# Matching an oily groove with an acidic rim: a three-helix minibinder on a CENP-V/GFA domain

The target was a CENP-V/GFA domain-containing protein from unclassified Paracoccaceae. The structures and the outcomes described here were all computed; nobody measured binding.

Target sequence: MTKLAGSCQCGSITFSSELEPMFVNQCNCERCRKMFGVVQASAIFADHEVEFNGEPSIYTFEGGSGGKIHAHFCPICATKTHFYADALDGLVGIVLGTIDDNHKYPPNSEIFTNYKLNWLKDNGCITESFEEAAVYERLEKVIKSLEDRDIL

The site posed a mixed chemical problem. Target strands presented Phe23, Ile111 and Phe130, with Leu88 and Phe112 on nearby loops, and these greasy surfaces called for nonpolar partners. Polar and charged groups lay among them: Ser109, Glu128, Glu132 and Arg138. A binder therefore had to bury oily side chains without stranding charge or placing like charges together.

The starting design was an 81-residue minibinder.

Starting sequence: SEELLKKRIELLKRMLDNMRDVVKDSGMSEKVKELFYEAIDRFEKLLDKVGLNEEKINQIAMPQFLLQMIIDEEAQEAENQ

Here is the predicted structure of the unmutated complex.
Amino acid sequence: MTKLAGSCQCGSITFSSELEPMFVNQCNCERCRKMFGVVQASAIFADHEVEFNGEPSIYTFEGGSGGKIHAHFCPICATKTHFYADALDGLVGIVLGTIDDNHKYPPNSEIFTNYKLNWLKDNGCITESFEEAAVYERLEKVIKSLEDRDIL
Amino acid sequence: SEELLKKRIELLKRMLDNMRDVVKDSGMSEKVKELFYEAIDRFEKLLDKVGLNEEKINQIAMPQFLLQMIIDEEAQEAENQ
């Protein structure tokens, strides 16, 4: 049963998945801002979980961490639909704005918050927000986040 | 489907194994490496026990992604020193 579907603006590229995204991440880095507009907000899946149809073009650039990002976009309407990061082998990011009913998928994590535009205020959807800090502080936050979720 | 969720768990575990390799091969201090190994082991134990519950798997996946970002950044900083 399809749980998520979407397309580029003109419909030439489509996608679907039977799963919900693992999470929805907002990247605030400047390179993502130039590529995607205000922020890079994407729903994260394993690549094999998403079926794509159509023939996207690819633009490769360096992301905020310095690793390569391969942005896939519709050559007809210029919509960026999804991307792969070399540092995140096996994952695909689906550009949030291309998902049907995307209001169902607010970002729940964000990275590179030190570059965040000052008019993008916290709206209560982000449950994990990470900025540059000492490694011990960042690791402690990740571990506490895991403990607070009562996963088992 | 249950087959897709099994594969999601398998991918998440493979990513943890890759993180162990990044830590091992890095120039991080032994104290920092031990902290990361402990964190990675904790995530793997949760993935072993979580079952095929999509919501709970995703609750592991998000902080695991953040752990990977931290590890990769620290490994890069260690190489630049």

Its helix 1 ran past target residues Leu19, Ala46 and Leu91. Helix 2 lay along the target helix bearing Val142 and Leu146, where binder Arg42 formed a salt bridge with target Glu147. Helix 3 crossed the strands, and binder Phe65 sat among target Phe23, Asn25, Leu88 and Ile111.

Each trial below altered the parent sequence, meaning the best design so far. A mutation was carried forward only if the new design was predicted to bind more tightly than that parent.

## Trial 1: M69A

M69A shortened a side chain on binder helix 3. The variant was predicted to bind more weakly, and the parent sequence kept Met69. In the parent, Met69 lay against target Phe112; Ala69 had no lasting contact with the target. The likely reason is size: alanine is too small to replace the nonpolar surface that methionine offered to the phenylalanine. Binder Glu73 also moved away from target Glu132, but losing that pairing of negative charges did not rescue the design.

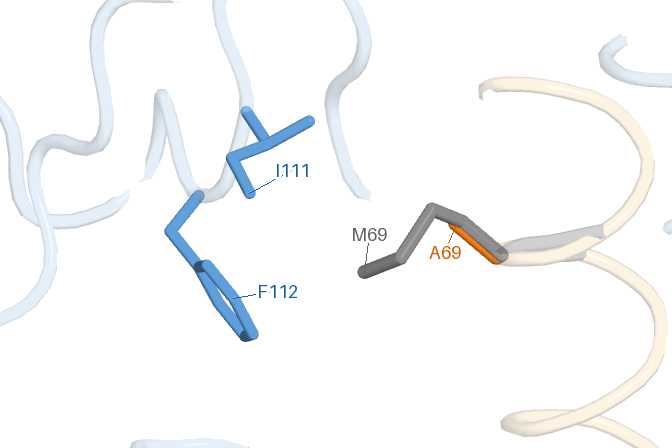
M69A in close-up, with the old side chain in gray, the new one in orange, and the target's Ile111 and Phe112 in blue. The close-ups each come from a single predicted structure, whose polar contacts are dashed; the text counts only contacts that most of the models share.

## Trial 2: L4F

L4F put an aromatic ring near the start of binder helix 1. It was predicted to bind more weakly than the parent sequence, so Leu4 stayed. Leu4 had rested against target Glu18 and Leu19. Phe4 kept both neighbors and added target His48 and Glu49, while binder Gln59, on helix 3, lost its contact with target Ile151. The contacts do not explain the result well: the larger side chain touched more of the target, yet the prediction worsened.

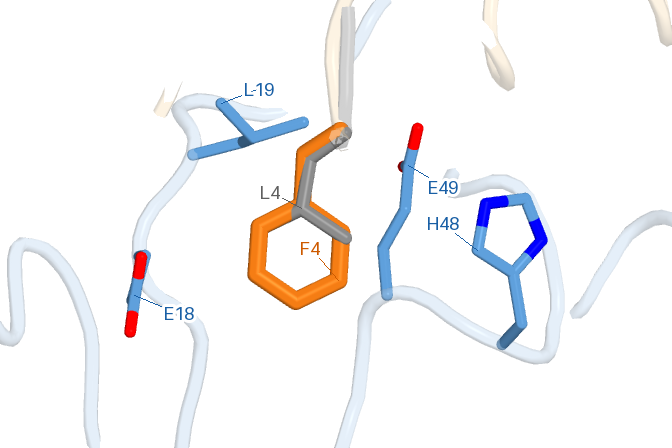
L4F in close-up, with target residues Glu18, Leu19, His48 and Glu49.

## Trial 3: A61P

A61P introduced a proline into binder helix 3. The variant was predicted to bind far more weakly, and Ala61 was retained. In the parent sequence, this small residue sat against target Met22. The variant could not be placed reliably on the target, so its new contacts cannot be read. Proline generally disfavors the interior of a helix, which may be why the change was so costly, although the same helix already carried a proline at position 63.

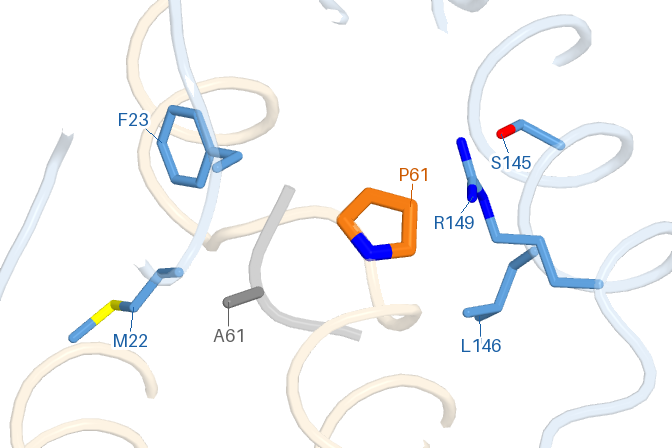
A61P in close-up, laid onto the earlier design's pose, with target residues Met22, Phe23, Ser145, Leu146 and Arg149.

## Trial 4: P63V and L66R

P63V and L66R together changed two positions on binder helix 3. The pair was predicted to bind more weakly, and neither mutation was kept. Pro63 had only grazed the target helix around Val142 and Leu146; Val63 settled more firmly against Val142, Ser145 and Leu146. Leu66 had lain against target Glu128 and Phe130, whereas Arg66 touched Phe130 and Val142. Binder Glu54 also lost contact with target Leu19. Placing a charged side chain in a largely nonpolar setting may have hurt, but the trial cannot separate the two mutations.

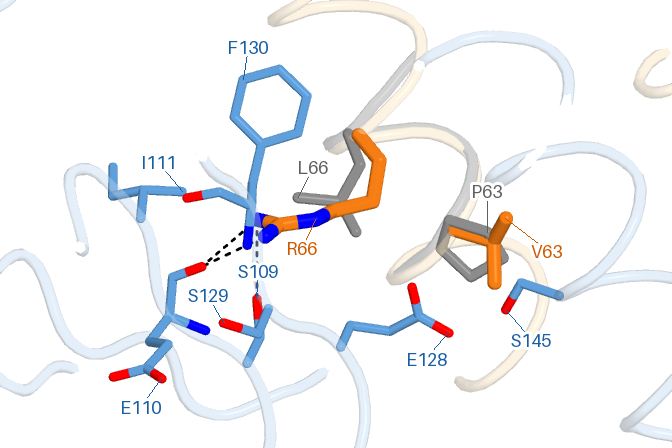
P63V and L66R in close-up, with target residues Ser109, Glu110, Ile111, Glu128, Ser129, Phe130 and Ser145.

## Trial 5: E73N

E73N replaced a negative side chain on binder helix 3 with a neutral polar one. It was predicted to bind more tightly, and Asn73 entered the parent sequence. Glu73 had formed a salt bridge with target Arg138 but also sat near target Glu132, another negative charge. Asn73 made no lasting contact, and neighboring Glu74 lost its own salt bridge with Arg138. The gain therefore came despite lost attractions; relief of the repulsion from Glu132 is a plausible reason.

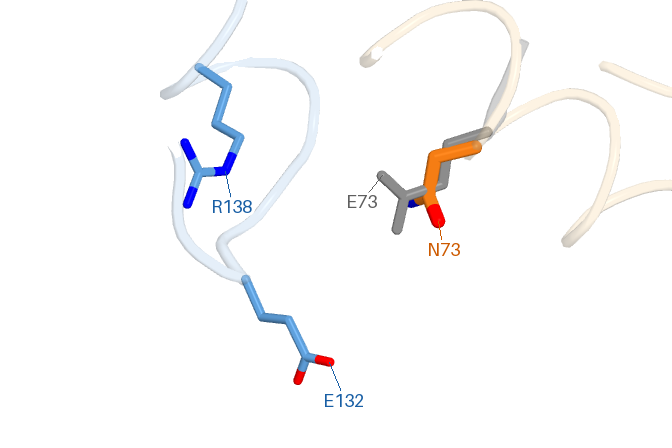
E73N in close-up, with target residues Glu132 and Arg138.

## Trial 6: N18R

N18R placed a positive charge toward the end of binder helix 1. The variant was predicted to bind about as tightly as the parent sequence, which was left unchanged. Neither Asn18 nor Arg18 held a lasting contact with the target. Elsewhere, binder Ile60 lost its contact with target Ile151. With no partner for the new charge, a neutral result is unsurprising.

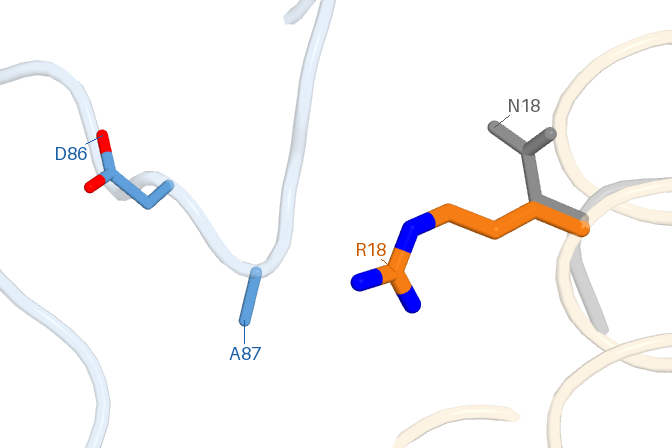
N18R in close-up, with target residues Asp86 and Ala87.

## Trial 7: P63L

P63L tested a larger nonpolar side chain on binder helix 3, this time alone. Predicted binding was essentially unchanged, and Pro63 remained. Proline had made only marginal contact with target Val142, Leu146 and Arg149. Leu63 lay against Glu128, Ser145 and Leu146 of the target. Binder Gln59 gained contact with target Arg149 and Glu74 regained a salt bridge with Arg138, while Leu5 lost target Leu19. These gains and losses may have offset one another.

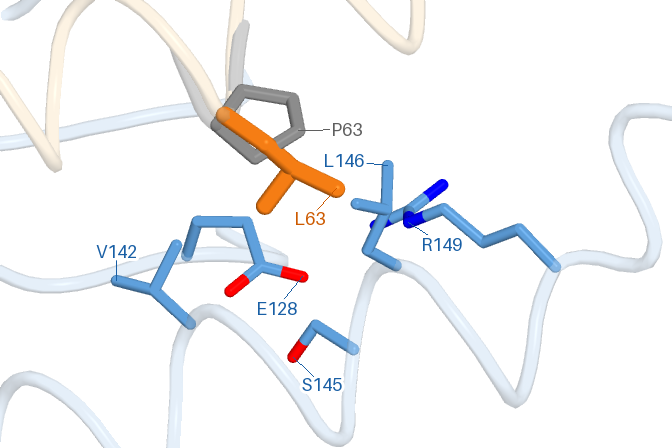
P63L in close-up, with target residues Glu128, Val142, Ser145, Leu146 and Arg149.

## Trial 8: F65E

F65E exchanged an aromatic ring for a negative charge on binder helix 3. The variant was predicted to bind far more weakly, so Phe65 stayed. In the parent sequence, the ring lay against target Phe23, Asn25 and Leu88. No dependable placement emerged for the variant, leaving no new contacts to compare. The probable reason is polarity: glutamate cannot supply the oily surface suited to Phe23 and Leu88, and burying its charge there would be costly.

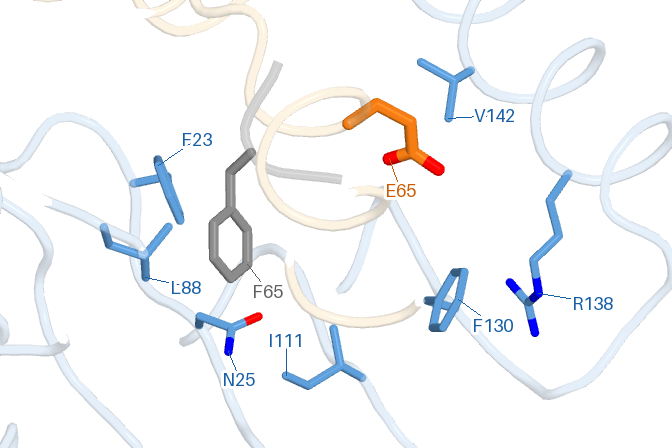
F65E in close-up, laid onto the earlier design's pose, with target residues Phe23, Asn25, Leu88, Ile111, Phe130, Arg138 and Val142.

## Trial 9: I70A

I70A trimmed a branched side chain on binder helix 3. It was predicted to bind more tightly than the parent sequence, and Ala70 was carried forward. Ile70 had rested against target Arg138. Ala70 instead met target Ala134 and Val135; nearby, binder Met69 gained Ile111 while Met62 lost Asn108. The smaller side chain may have allowed a better fit beside these modest nonpolar residues.

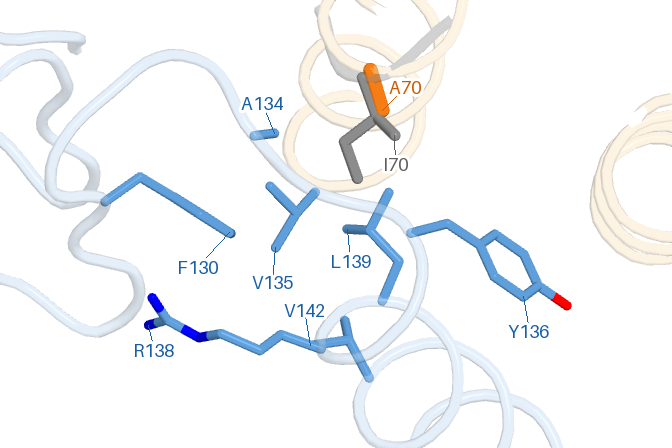
I70A in close-up, with target residues Phe130, Ala134, Val135, Tyr136, Arg138, Leu139 and Val142.

## Trial 10: P63I and N73E

P63I and N73E combined a new nonpolar side chain with the return of glutamate at position 73, both on binder helix 3. Together they were predicted to bind more weakly, and the parent sequence kept Pro63 and Asn73. Ile63 retained Pro63's contacts with target Val142 and Leu146 and added Glu128. Asn73 had touched target Ala133; Glu73 again sat near the negative Glu132. Binder Arg14 gained a salt bridge with target Asp89 and Met62 regained Asn108, but Glu54 lost Leu19 and Ala70 lost Val135. Renewed repulsion at position 73 may have contributed, though the pair leaves the shares unresolved.

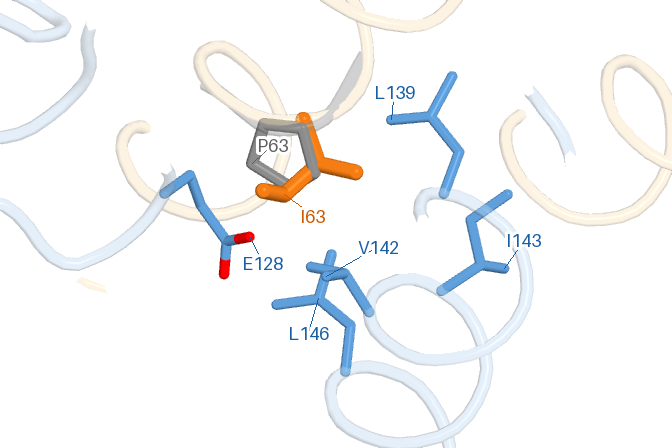
P63I, from the pair with N73E, in close-up with target residues Glu128, Leu139, Val142, Ile143 and Leu146.

## Trial 11: E74Q

E74Q removed a negative charge from binder helix 3 while keeping a side chain of similar size. It was predicted to bind about as tightly as the parent sequence, so Glu74 was not replaced. Neither Glu74 nor Gln74 had a lasting target contact in this comparison. Binder Ala70 lost its contact with target Val135, with no clear effect on the prediction.

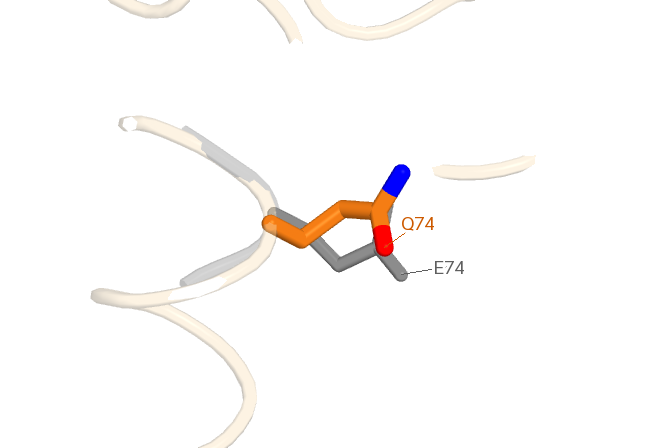
E74Q in close-up, with no target residue close enough to be drawn.

## Trial 12: L66H and D72L

L66H and D72L exchanged a nonpolar side chain for a polar one and a charged side chain for a nonpolar one, both on binder helix 3. The double mutant was predicted to bind more tightly, and both mutations joined the parent sequence. Leu66 had lain against target Glu128, Phe130, Ala134 and Leu139. His66 kept Glu128 and Phe130 and gained a hydrogen bond to Ser109. Asp72 had no lasting contact, whereas Leu72 reached target Ala87. Binder Met62, Phe65 and Met69 also gained Asn108, Ile111 and Phe112, respectively. A polar match at Ser109 and new nonpolar contact at Ala87 are both plausible contributors; the trial does not divide the credit.

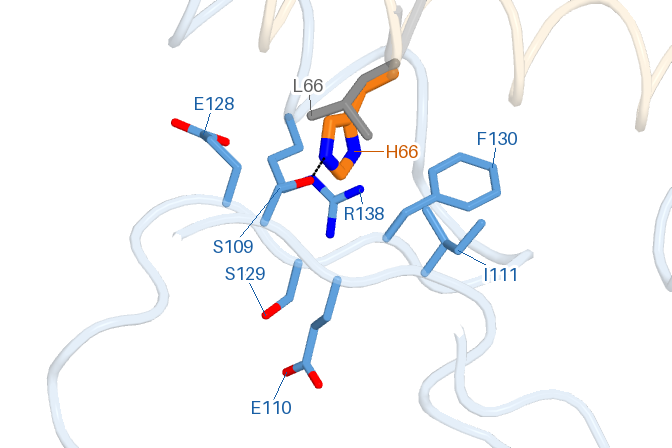
L66H, from the pair with D72L, in close-up with target residues Ser109, Glu110, Ile111, Glu128, Ser129, Phe130 and Arg138.

## Trial 13: L5A and H66M

L5A shortened a side chain on binder helix 1, while H66M replaced histidine on helix 3. The pair was predicted to bind far more weakly, and the parent sequence kept Leu5 and His66. Leu5 had rested against target Leu19; Ala5 lost that contact. Met66 touched Ser109, Ile111 and Phe130, but the hydrogen bond to Ser109 and the contact with Glu128 disappeared. Binder Leu4, Glu54 and Met62 also lost Glu18, Glu20 and Asn108, respectively. Lost nonpolar surface and lost hydrogen bonding could each have mattered, in unknown proportion.

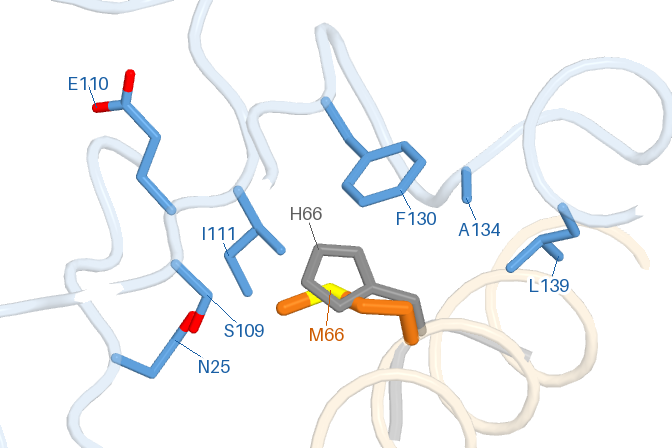
H66M, from the pair with L5A, in close-up with target residues Asn25, Ser109, Glu110, Ile111, Phe130, Ala134 and Leu139.

## Trial 14: L11Y and N73R

L11Y enlarged a side chain on binder helix 1, and N73R added a positive charge on helix 3. Together they were predicted to bind about as tightly as the parent sequence, which kept Leu11 and Asn73. Tyr11 preserved contact with target Ala46 and Gly90 and added Met22. Arg73 formed a salt bridge with target Glu132, which Asn73 had only grazed. Yet binder Met15 exchanged Leu91 for Asp89, Phe65 lost Leu88, and Gln68 lost its hydrogen bond to the backbone of Ala87. The new attractions may have been offset by these losses.

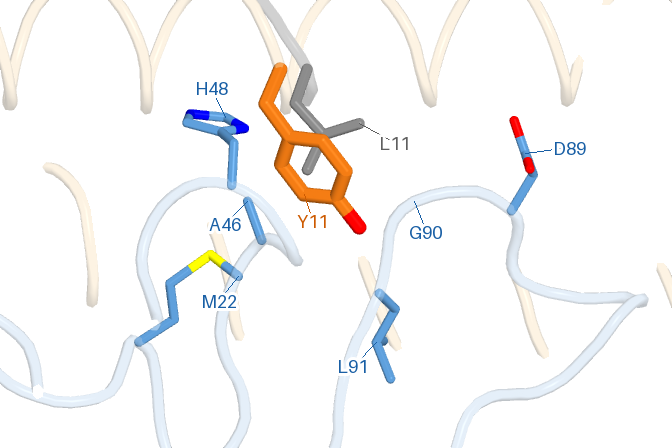
L11Y, from the pair with N73R, in close-up with target residues Met22, Ala46, His48, Asp89, Gly90 and Leu91.

## Trial 15: L11V

L11V tested a smaller nonpolar side chain on binder helix 1. The prediction was again about level with the parent sequence, and Leu11 stayed. Val11 kept the same target neighbors, Ala46 and Gly90. Nearby, binder Leu12 gained Met22 and Met15 gained Leu88. Retaining nonpolar contact at position 11 probably explains the small effect, although the added contacts nearby brought no clear benefit.

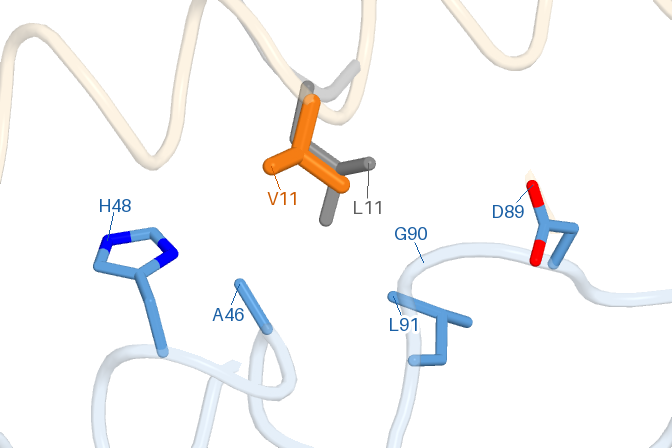
L11V in close-up, with target residues Ala46, His48, Asp89, Gly90 and Leu91.

## Trial 16: H66R and L72A

H66R introduced a longer, positively charged side chain, and L72A cut back a nonpolar one, both on binder helix 3. The pair was predicted to bind far more weakly, and the parent sequence retained His66 and Leu72. Arg66 still touched target Glu128 and Phe130 and added Leu139, but lost His66's hydrogen bond to Ser109. Ala72 lost Leu72's contact with Ala87. Binder Phe65 and Met69 also lost Ile111 and Phe112. The loss of polar and nonpolar matches fits the weaker prediction, but neither mutation can be blamed alone.

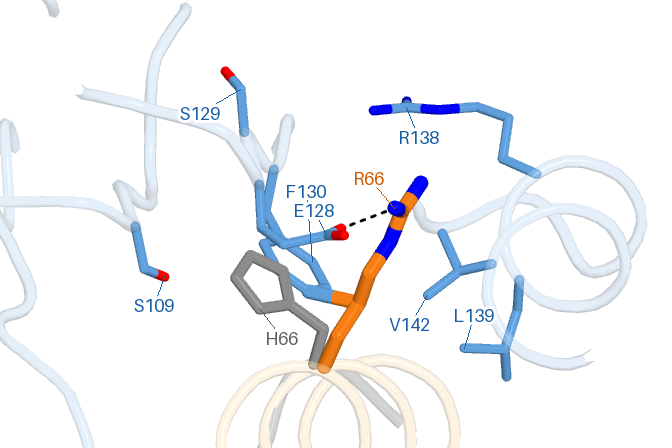
H66R, from the pair with L72A, in close-up with target residues Ser109, Glu128, Ser129, Phe130, Arg138, Leu139 and Val142.

## The best design and what the target favored

The best design was the parent sequence left after these trials, carrying L66H, I70A, D72L and E73N. It was predicted to bind far more tightly than the starting design.

Final sequence: SEELLKKRIELLKRMLDNMRDVVKDSGMSEKVKELFYEAIDRFEKLLDKVGLNEEKINQIAMPQFHLQMAILNEAQEAENQ

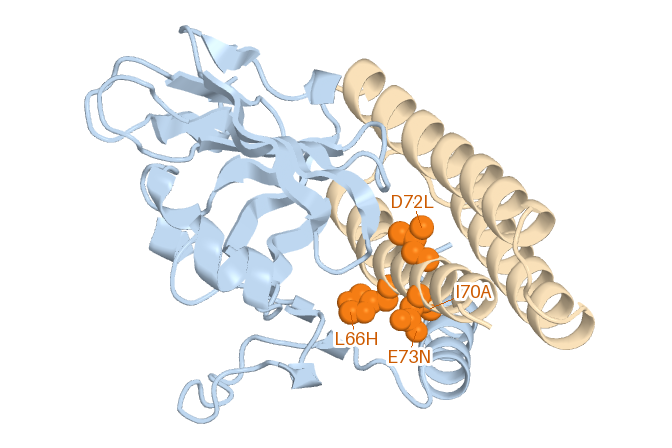
The whole final complex, with the target in pale blue, the binder in pale orange, and the side chains that differ from the start shown as orange spheres.

The predictions favored a binder whose helix 3 supplied most of the chemical discrimination. Position 65 needed a large nonpolar side chain, here phenylalanine, for target Phe23, Leu88 and Ile111; glutamate was strongly disfavored. Position 69 favored methionine over alanine beside Phe112. At position 61, small alanine suited Met22, while proline was a severe liability.

Position 66 appeared to reward histidine, which combined a hydrogen bond to Ser109 with contact at Phe130. Arginine and methionine appeared there only in weaker pairs, so their individual costs remain uncertain. Leucine at position 72 probably helped by meeting Ala87, but it too was tested only alongside changes at position 66. Position 70 favored compact alanine over isoleucine.

Near Glu132, position 73 favored neutral asparagine over glutamate. Arginine gained a salt bridge there without an overall advantage in its pair, so an added attraction was no guarantee of tighter predicted binding. Position 63 offered little: leucine was neutral alone, and valine and isoleucine appeared only in weaker pairs.

On helix 1, leucine was preferred to phenylalanine at position 4, and leucine at position 5 probably mattered for Leu19. Position 11 tolerated valine and, in a pair, tyrosine. Changes at positions 18 and 74, which lacked lasting target contacts when tested, made little difference. The predictions therefore favored nonpolar bulk where the target is oily, a polar partner at Ser109, and no negative charge beside Glu132.